# A nanobody against a BlaI/MecI/CopY family regulator

A surface that mixes charged and nonpolar groups poses two problems at once: a binder must cover the nonpolar patches closely, and it must offer partners to the polar groups it removes from water. The site on this bacterial BlaI/MecI/CopY family transcriptional regulator was such a surface, with lysines and an aspartate on a helix, aromatic rings along the neighbouring strands, and aliphatic side chains in a loop.

Target sequence: MEQLTKREEEVMNKFWEKGEATVKEIIATYPEPRPSRTAISTFVKFLVDKGFLGHKPAGNNGFIYYPLIEREEYCGNNLKNVVQRYFNNSIRGVISTLVRDRKMSDDEVQELINQVIEGNHQE

Starting nanobody (VHH) sequence: QVQLVESGGGLVQAGGSLRLSCAASGSLEGITFYGWYRQAPGKQRELVAAISIYGNTRYADSVKGRFTISRDNAKNTVYLQMNSLKPGDTAVYYCNLNISEEDGFEDYWGQGTQVTVSS

Folding the sequences together gives this model.
Amino acid sequence: MEQLTKREEEVMNKFWEKGEATVKEIIATYPEPRPSRTAISTFVKFLVDKGFLGHKPAGNNGFIYYPLIEREEYCGNNLKNVVQRYFNNSIRGVISTLVRDRKMSDDEVQELINQVIEGNHQE
Amino acid sequence: QVQLVESGGGLVQAGGSLRLSCAASGSLEGITFYGWYRQAPGKQRELVAAISIYGNTRYADSVKGRFTISRDNAKNTVYLQMNSLKPGDTAVYYCNLNISEEDGFEDYWGQGTQVTVSS
């Protein structure tokens, strides 16, 4: 799965939130000043070329775009890459780093672990 | 320049299965994704499933778990395996192919194949 630039992710997040949209509809989600149609259309083409978006006819002259990759799937792959490249697939290493960085107490760590275990058994 | 030939439609009882095929030919450089759409009488055409050339898939909620889209790159063919069919799946099914060009996209459509699910 290809990595997105920050600008591509920004646009892709709009599609994940809307489910499907035209370029015009995506532009309308931005606060003023809004990005140009050309700028958004360029990023949309990059997302289609990278396999993140498909499209269907919206009428005579435009397209409705829709995600081919769910946000959860994209985020999961990014996490896998970080764990592999920087932690040598050590989940303990990841957890230790986060616990240390966030200065989590033993009670907070235990509660998080309990929630994860419950989620895995119930979900 | 691009031709799409659909096959595999027909009449089937509820609970049955069909496999649709769509073979692409012609100038096929730049394919980004294939799609299957359907249109029932009096309804708008809706996306059923899509697959990118990288294997990423999307399904309509109404068909998740029952339909599977796949492709054979060597044959330039996309498939839709339809299991546990319901009368509500009755429609004309259209194959779609998108080709990316420098300044935009070209979409190609098949003629459609009828799928009828009897109760």
């Amino acid at each position: 799965m290809e990595q997105l630039t920050k600008r591509e992710e920004e646009v892709m997040n709009k599609f994940w939130e809307k489910g499907e949209a035209t370029v015009k509809e995506i532009i309308a989600t931005y606060p003023e000043p809004r990005p140009s149609r050309t700028a958004i259309s360029t990023f949309v083409k990059f997302l289609v070329d990278k396999g993140f978006l498909g499209h269907k006819p919206a009428g005579n002259n435009g397209f409705i775009y829709y995600p081919l990759i769910e946000r959860e799937e994209y985020c999961g792959n990014n996490l896998k890459n970080v764990v592999q490249r920087y932690f040598n697939n050590s989940i303990r290493g990841v957890i230790s780093t986060l616990v240390r960085d966030r200065k989590m107490s033993d009670d907070e760590v235990q509660e998080l672990i309990n929630q994860v275990i419950e989620g895995n058994h119930q979900e | 320049q691009v031709q799409l030939v659909e096959s595999g439609g027909g009449l089937v009882q509820a609970g049955g299965s069909l496999r649709l095929s769509c073979a692409a030919s012609g100038s096929l450089e730049g394919i980004t994704f294939y799609g299957w759409y359907r249109q029932a009488p009096g309804k708008q055409r809706e996306l059923v499933a899509a697959i990118s050339i990288y294997g990423n898939t999307r399904y309509a909620d109404s068909v998740k778990g029952r339909f599977t889209i796949s492709r054979d790159n060597a044959k330039n063919t996309v498939y839709l395996q339809m299991n546990s069919l319901k009368p509500g799946d009755t429609a004309v099914y259209y194959c779609n192919l998108n080709i990316s060009e420098e300044d935009g996209f070209e979409d190609y459509w098949g003629q459609g194949t009828q799928v009828t699910v009897s109760s």

Every judgement of binding came from a predicted interface, so structures and outcomes alike were computed, not measured. Residues are numbered sequentially along each chain, without an antibody numbering scheme. All mutations were in the nanobody, and each mutant was compared with its parent, the best design up to that point.

## CDR1 and CDR2 against the target's strands and loops

Arg58→Asn shortened a CDR2 side chain that lay against target Tyr66 and Pro67 and hydrogen-bonded to the Pro67 backbone. The mutation was predicted to lower affinity sharply. No reliable binding arrangement emerged, perhaps because asparagine has neither the reach nor the positive charge of arginine.

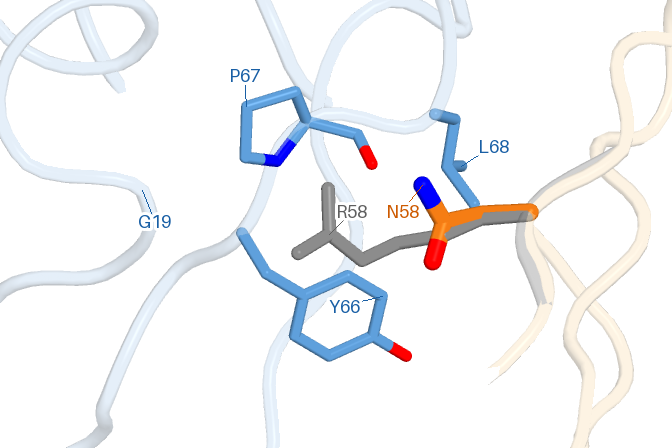
Arg58→Asn laid onto the parent's pose, with the old side chain in gray, the new one in orange, and target residues including Tyr66, Pro67 and Leu68 in blue. Dashes in these pictures mark polar contacts in a single prediction; a bond that most other predictions lack is treated as absent in the text.

Phe33→Ile replaced a CDR1 ring that rested on target Val48, Gly54 and His55. In the prediction, this mutant performed on par with the parent. Isoleucine touched target Leu68 instead, and the nanobody's framework Tyr37 lost its hydrogen bond to the target His55 backbone. One nonpolar contact apparently made up for another, but the mutation was not kept.

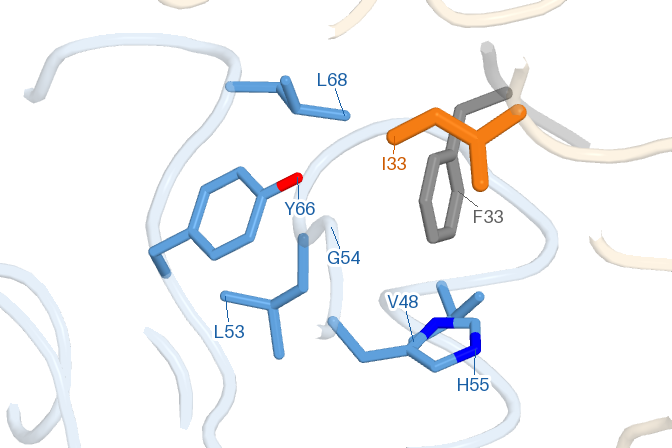
Phe33→Ile beside target Val48, Gly54, His55 and Leu68.

Arg58→Lys/Ser100→Thr made two conservative substitutions: at the arginine on target Tyr66 and Pro67, and at a CDR3 serine hydrogen-bonded to target Lys45 and Asp49. Modelled binding suffered severely, and the complex could not be placed with confidence. Threonine's extra methyl group may have disturbed the serine's bonding geometry, although the pair did not reveal which mutation was responsible.

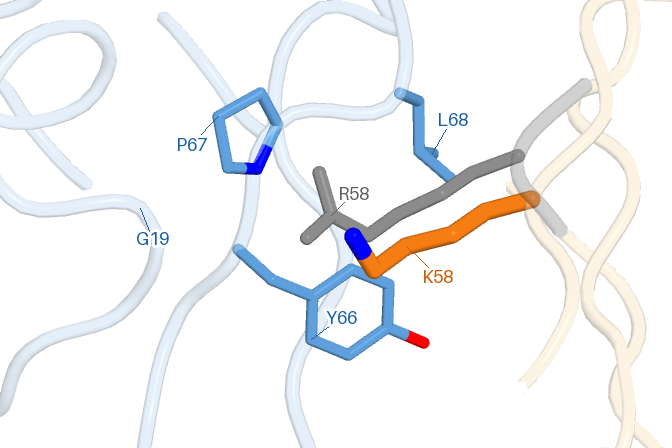
The Arg58→Lys mutation of this pair, near target Tyr66, Pro67 and Leu68.

Asn56→Thr altered a CDR2 residue in contact with Leu68 and Ile69 of the target's loop. It left the predicted hold on the target looser than the parent's, with no dependable pose. Threonine branches close to the backbone and may have fitted this loop less well than the longer, flat-ended asparagine.

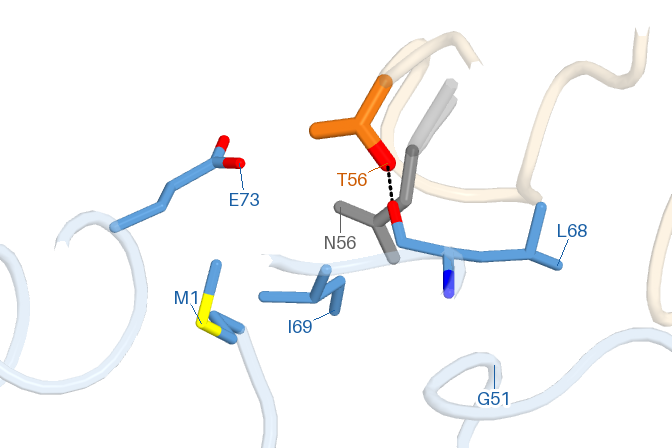
Asn56→Thr near target Leu68, Ile69 and Glu73.

Arg58→His put a ring in place of the flexible chain lying along target Tyr66 and Pro67. A loss in affinity was expected for this mutant, whose position on the target was uncertain. Histidine is shorter than arginine and mostly uncharged at neutral pH, and either difference could have mattered.

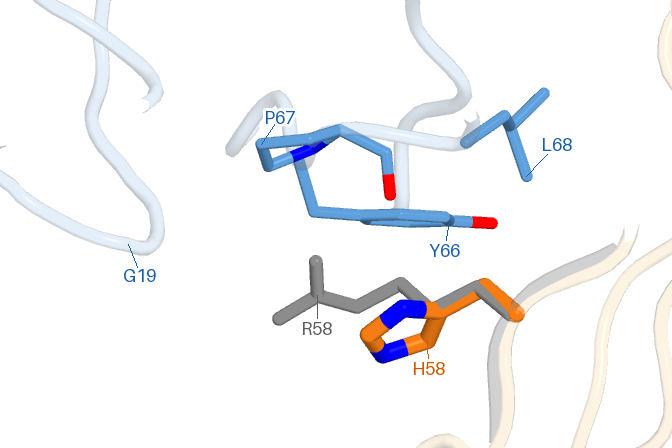
Arg58→His laid onto the parent's pose, beside target Tyr66 and Pro67.

Tyr54→Asp exchanged the CDR2 ring covering target Lys50 and Gly51 for a small acid. The computed verdict was a badly impaired binder, with no well-defined complex. Pairing an acid with the target's lysine might seem attractive, but the mutation probably sacrificed useful packing and brought negative charge near target Asp49.

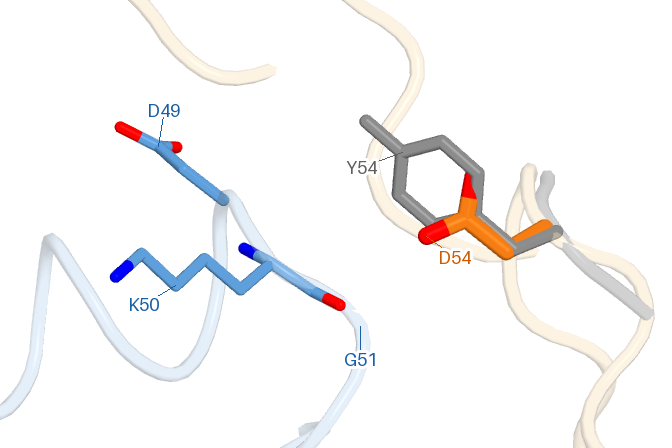
Tyr54→Asp laid onto the parent's pose, beside target Asp49, Lys50 and Gly51.

Ser52→Thr added a methyl group to a CDR2 residue that only grazed target Gly51 and Leu68. The mutation was classed as strongly affinity-lowering in the prediction, and no trustworthy pose was found. Such faint contacts did not explain the size of the effect; the position may have had little spare room, or serine may have supported the loop's shape.

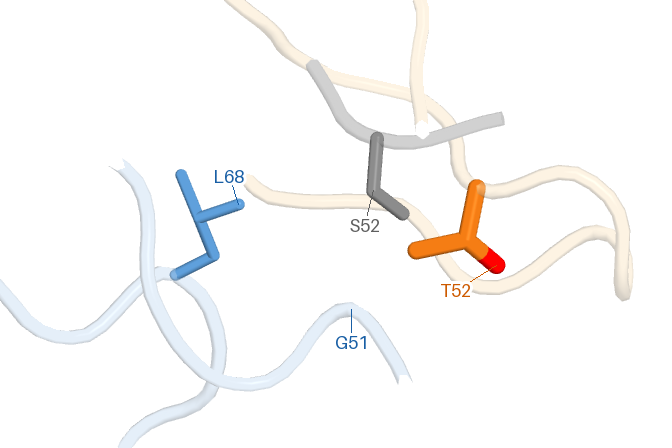
Ser52→Thr near target Gly51 and Leu68.

Arg58→Glu reversed the charge of the side chain that met target Tyr66 and the Pro67 backbone. This mutant was predicted to perform far worse than the parent and lacked a convincing docked position. A carboxylate cannot donate a hydrogen bond to a backbone carbonyl, and it is a poorer partner than a cation for an aromatic face.

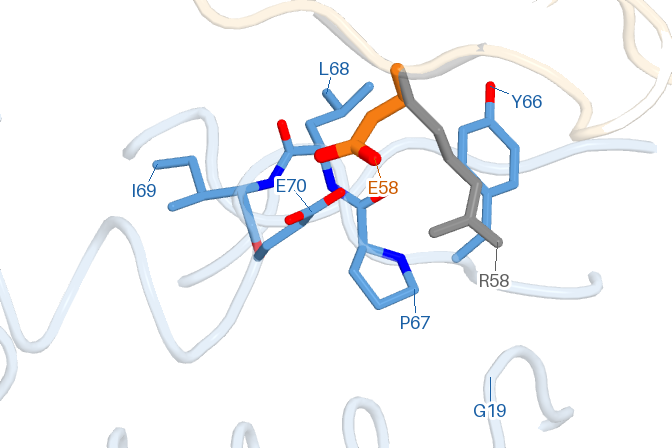
Arg58→Glu laid onto the parent's pose, near target Tyr66, Pro67 and Glu70.

## The surface around target His55 and Tyr66

Asn98→Val removed a CDR3 amide that both touched and hydrogen-bonded to target His55. Predicted binding suffered, and the model gave no secure arrangement of the two chains. A branched, nonpolar side chain may have been a poor neighbour for the polar imidazole ring.

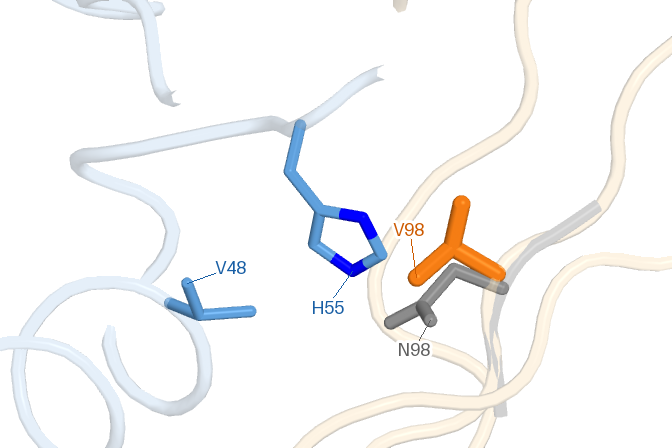
Asn98→Val laid onto the parent's pose, near target Val48 and His55.

Phe33→Tyr/Ser52→Phe enlarged both the ring on target Val48, Gly54 and His55 and the serine at the margin of target Gly51 and Leu68. The pair loosened the modelled hold on the target and left the pose unresolved. Crowding at nanobody position 52 would agree with the threonine result, but the new hydroxyl at position 33 could also have contributed.

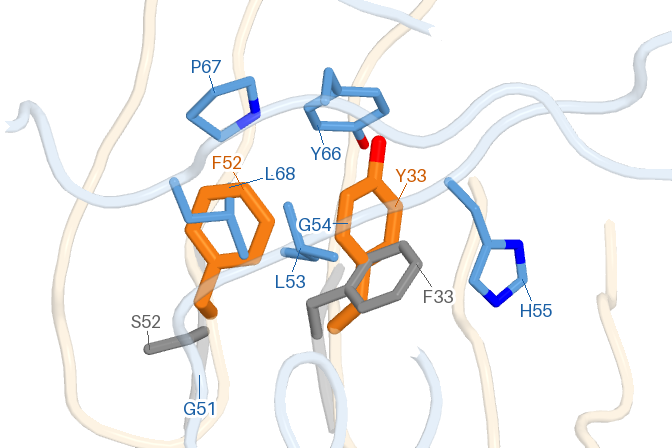
Phe33→Tyr/Ser52→Phe laid onto the parent's pose, near target Gly51, Gly54, His55 and Leu68.

Thr57→Ala/Arg58→Lys trimmed a CDR2 threonine that brushed target Leu68 and replaced the adjacent arginine on target Tyr66 and Pro67. The mutant showed a predicted gain in affinity and became the new parent. Ala57 still only brushed the target's Leu68, while Lys58 kept the contact with target Tyr66 but lost those with Pro67. Elsewhere, nanobody Asn56 gained a hydrogen bond to target Glu73.

The arginine's bond to the target backbone was therefore dispensable in this setting, and a long, positive side chain seemed the more important feature. Neither mutation could be credited alone. The result did cast more suspicion on Ser100→Thr in the earlier lysine-containing pair, unless lysine needed alanine beside it.

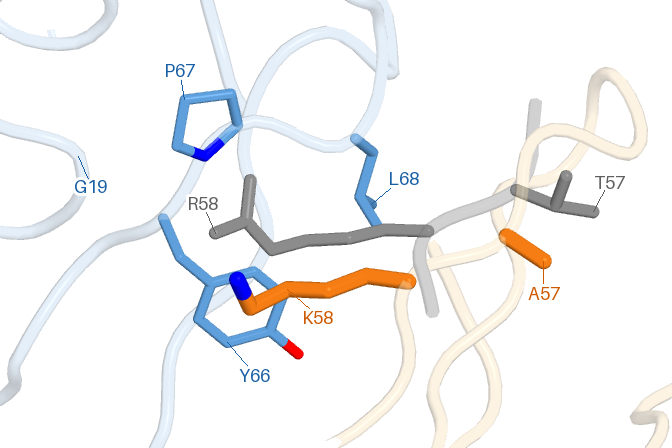
Thr57→Ala/Arg58→Lys beside target Tyr66, Pro67 and Leu68.

Ala50→Met/Phe105→Ser lengthened a CDR2 residue sitting against target Tyr66 and removed a CDR3 ring that spanned target Lys45, Val48 and His55. The predicted verdict was a severely impaired binder, for which no credible pose was obtained. Methionine may have crowded the target's tyrosine, serine may have left a nonpolar patch uncovered, or both.

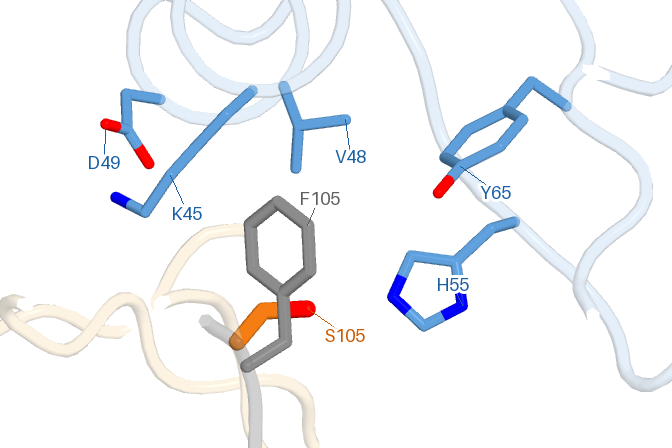
The Phe105→Ser mutation of this pair, laid onto the parent's pose near target Lys45, Val48 and His55.

## CDR2 along the edge of the site

Lys58→His replaced the lysine that now rested on target Tyr66. It was predicted to lower affinity greatly. The nanobody shifted, so that His58 lay against Lys45, Phe46 and Asp49 of the target helix and hydrogen-bonded to Asp49. Nanobody Tyr37 lost target Lys56 and Pro57, and nanobody Tyr54 lost target Gly51. The new contacts apparently did not compensate for the displacement, and histidine had now fared poorly here in two backgrounds.

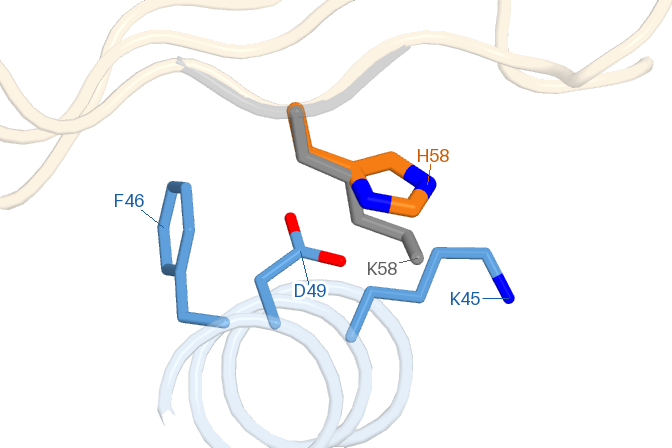
Lys58→His, with the parent laid onto the mutant's pose, near target Lys45, Phe46 and Asp49.

Tyr54→Trp enlarged the ring on target Lys50 and Gly51. In the model, this mutant performed far worse than the parent and had no clear placement. Since aspartate had also done badly, the position appeared to need more than aromatic character or polarity alone. Tyrosine's particular size and terminal hydroxyl probably suited it.

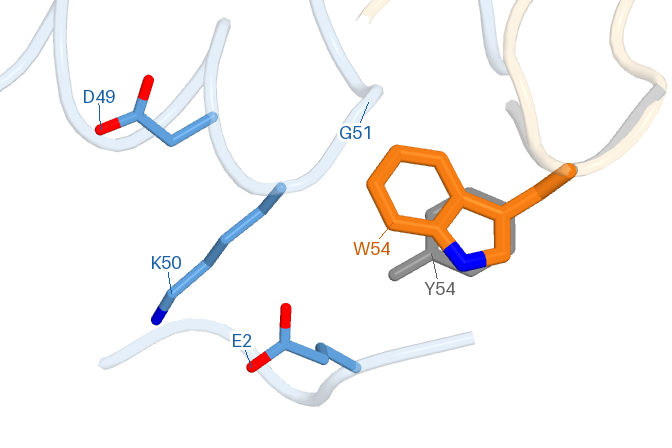
Tyr54→Trp laid onto the parent's pose, near target Asp49, Lys50 and Gly51.

## CDR3 between the target's helix and strands

Glu101→Arg reversed the charge of a CDR3 residue whose backbone hydrogen-bonded to target Lys45. Predicted binding improved, and the mutation was carried into the next parent. Arginine retained the same backbone bond and added no contact, so the contacts did not explain the gain. An effect on loop conformation or longer-range electrostatics was possible.

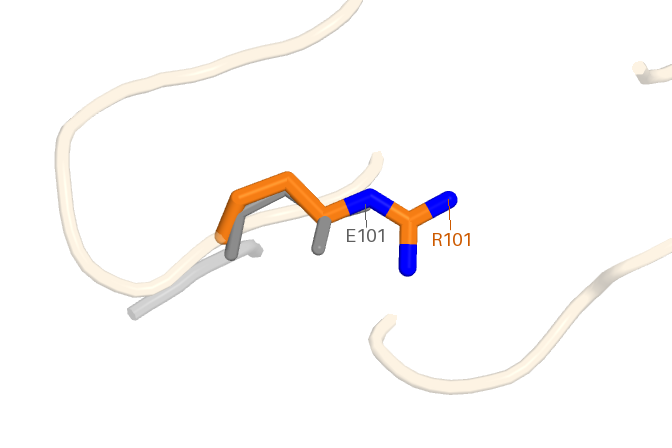
Glu101→Arg, with no target residue close enough to be drawn.

Gly104→Gln added a side chain to a CDR3 residue that made only marginal contact with target Lys45. It left the computed hold on the target much looser, and the pose became unreliable. Glycine permits backbone angles that other residues resist, and the loop may have needed these to present the neighbouring Phe105.

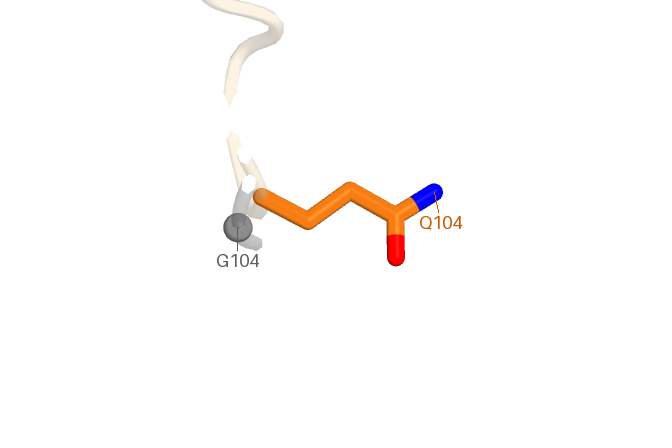
Gly104→Gln, with no target residue near enough to appear.

Asp107→Gln lengthened and neutralized a CDR3 side chain that scarcely reached target His55 and Phe63. The mutant was expected to gain affinity over the parent, and it was kept. Glutamine settled against target His55, Pro57 and Phe63, probably because the extra methylene gave it reach and a neutral amide is easier to bury among rings than a carboxylate. Nanobody Asn98 lost its hydrogen bond to target His55, which suggested that valine's earlier penalty involved shape or polarity more than that one bond.

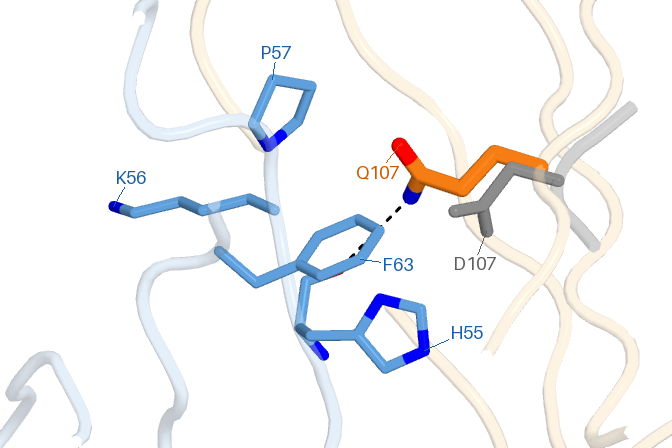
Asp107→Gln beside target His55, Pro57 and Phe63.

Ala50→Gln/Ser100→Asp enlarged the alanine against target Tyr66 and placed an acid where serine hydrogen-bonded to target Lys45 and Asp49. The prediction marked it as a greatly impaired binder, without a dependable complex. Glutamine may have been too large, and the new aspartate may have repelled the target's Asp49; the two effects could not be separated.

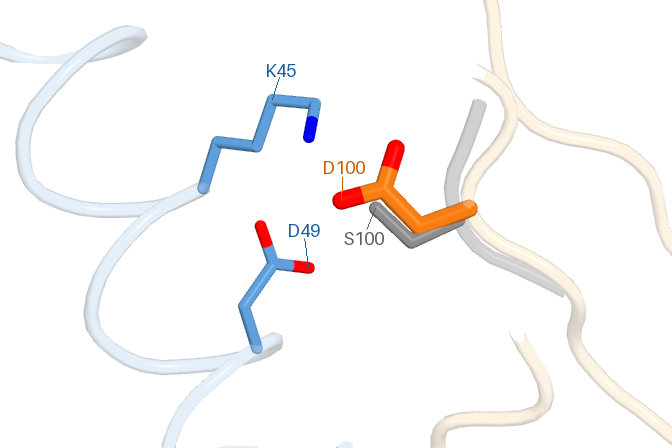
The Ser100→Asp mutation of this pair, laid onto the parent's pose near target Lys45 and Asp49.

## The interface as a whole

The best design carried Thr57→Ala/Arg58→Lys/Glu101→Arg/Asp107→Gln. Its interface was modelled with confidence, and it was predicted to bind far better than the starting nanobody.

Final sequence: QVQLVESGGGLVQAGGSLRLSCAASGSLEGITFYGWYRQAPGKQRELVAAISIYGNAKYADSVKGRFTISRDNAKNTVYLQMNSLKPGDTAVYYCNLNISREDGFEQYWGQGTQVTVSS

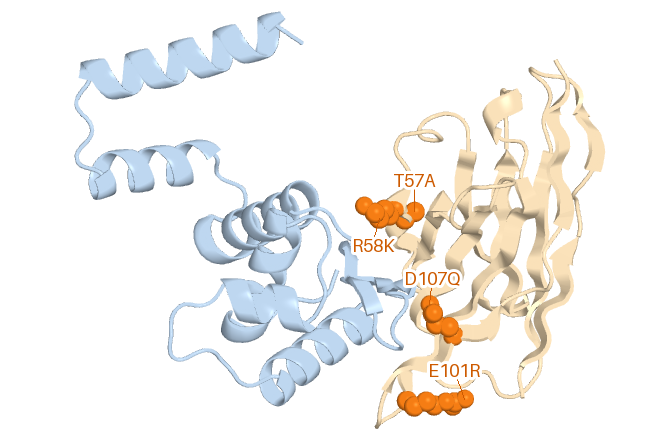
The final complex, with the target in pale blue, the nanobody in pale orange, and the side chains that differ from the start as orange spheres.

At the target helix, the predictions favored designs with a small hydroxyl at nanobody position 100, bonded to target Lys45 and Asp49, and arginine over glutamate at 101. Nanobody Phe105 bridged helix and strands, covering target Lys45, Val48, His55, Phe63 and Tyr65. Around target His55, the preferred nanobody residues were neutral amides, Asn98 and Gln107, while position 33 accepted either phenylalanine or isoleucine. Framework Tyr37, Leu47 and Trp109 completed the cover, on target Lys56, Tyr66 and Pro57 respectively.

In CDR2, the predictions favored a long, positive side chain at 58 against target Tyr66, best as lysine together with Ala57. They also favored Asn56 against target Ile69, and Tyr54, which in the final model lay on target Lys50 and Gly51 and hydrogen-bonded to the Asp49 backbone.

The predicted liabilities in the nanobody were short or acidic side chains at 58, aspartate or tryptophan at 54, β-branched residues at 52, 56 and 98, and the loss of Gly104. Enlarging Ala50 or replacing Ser100 or Phe105 was also disfavored, though only in double mutants. On this target, the predictions favored keeping the small residues small and matching each longer side chain closely to the surface beneath it.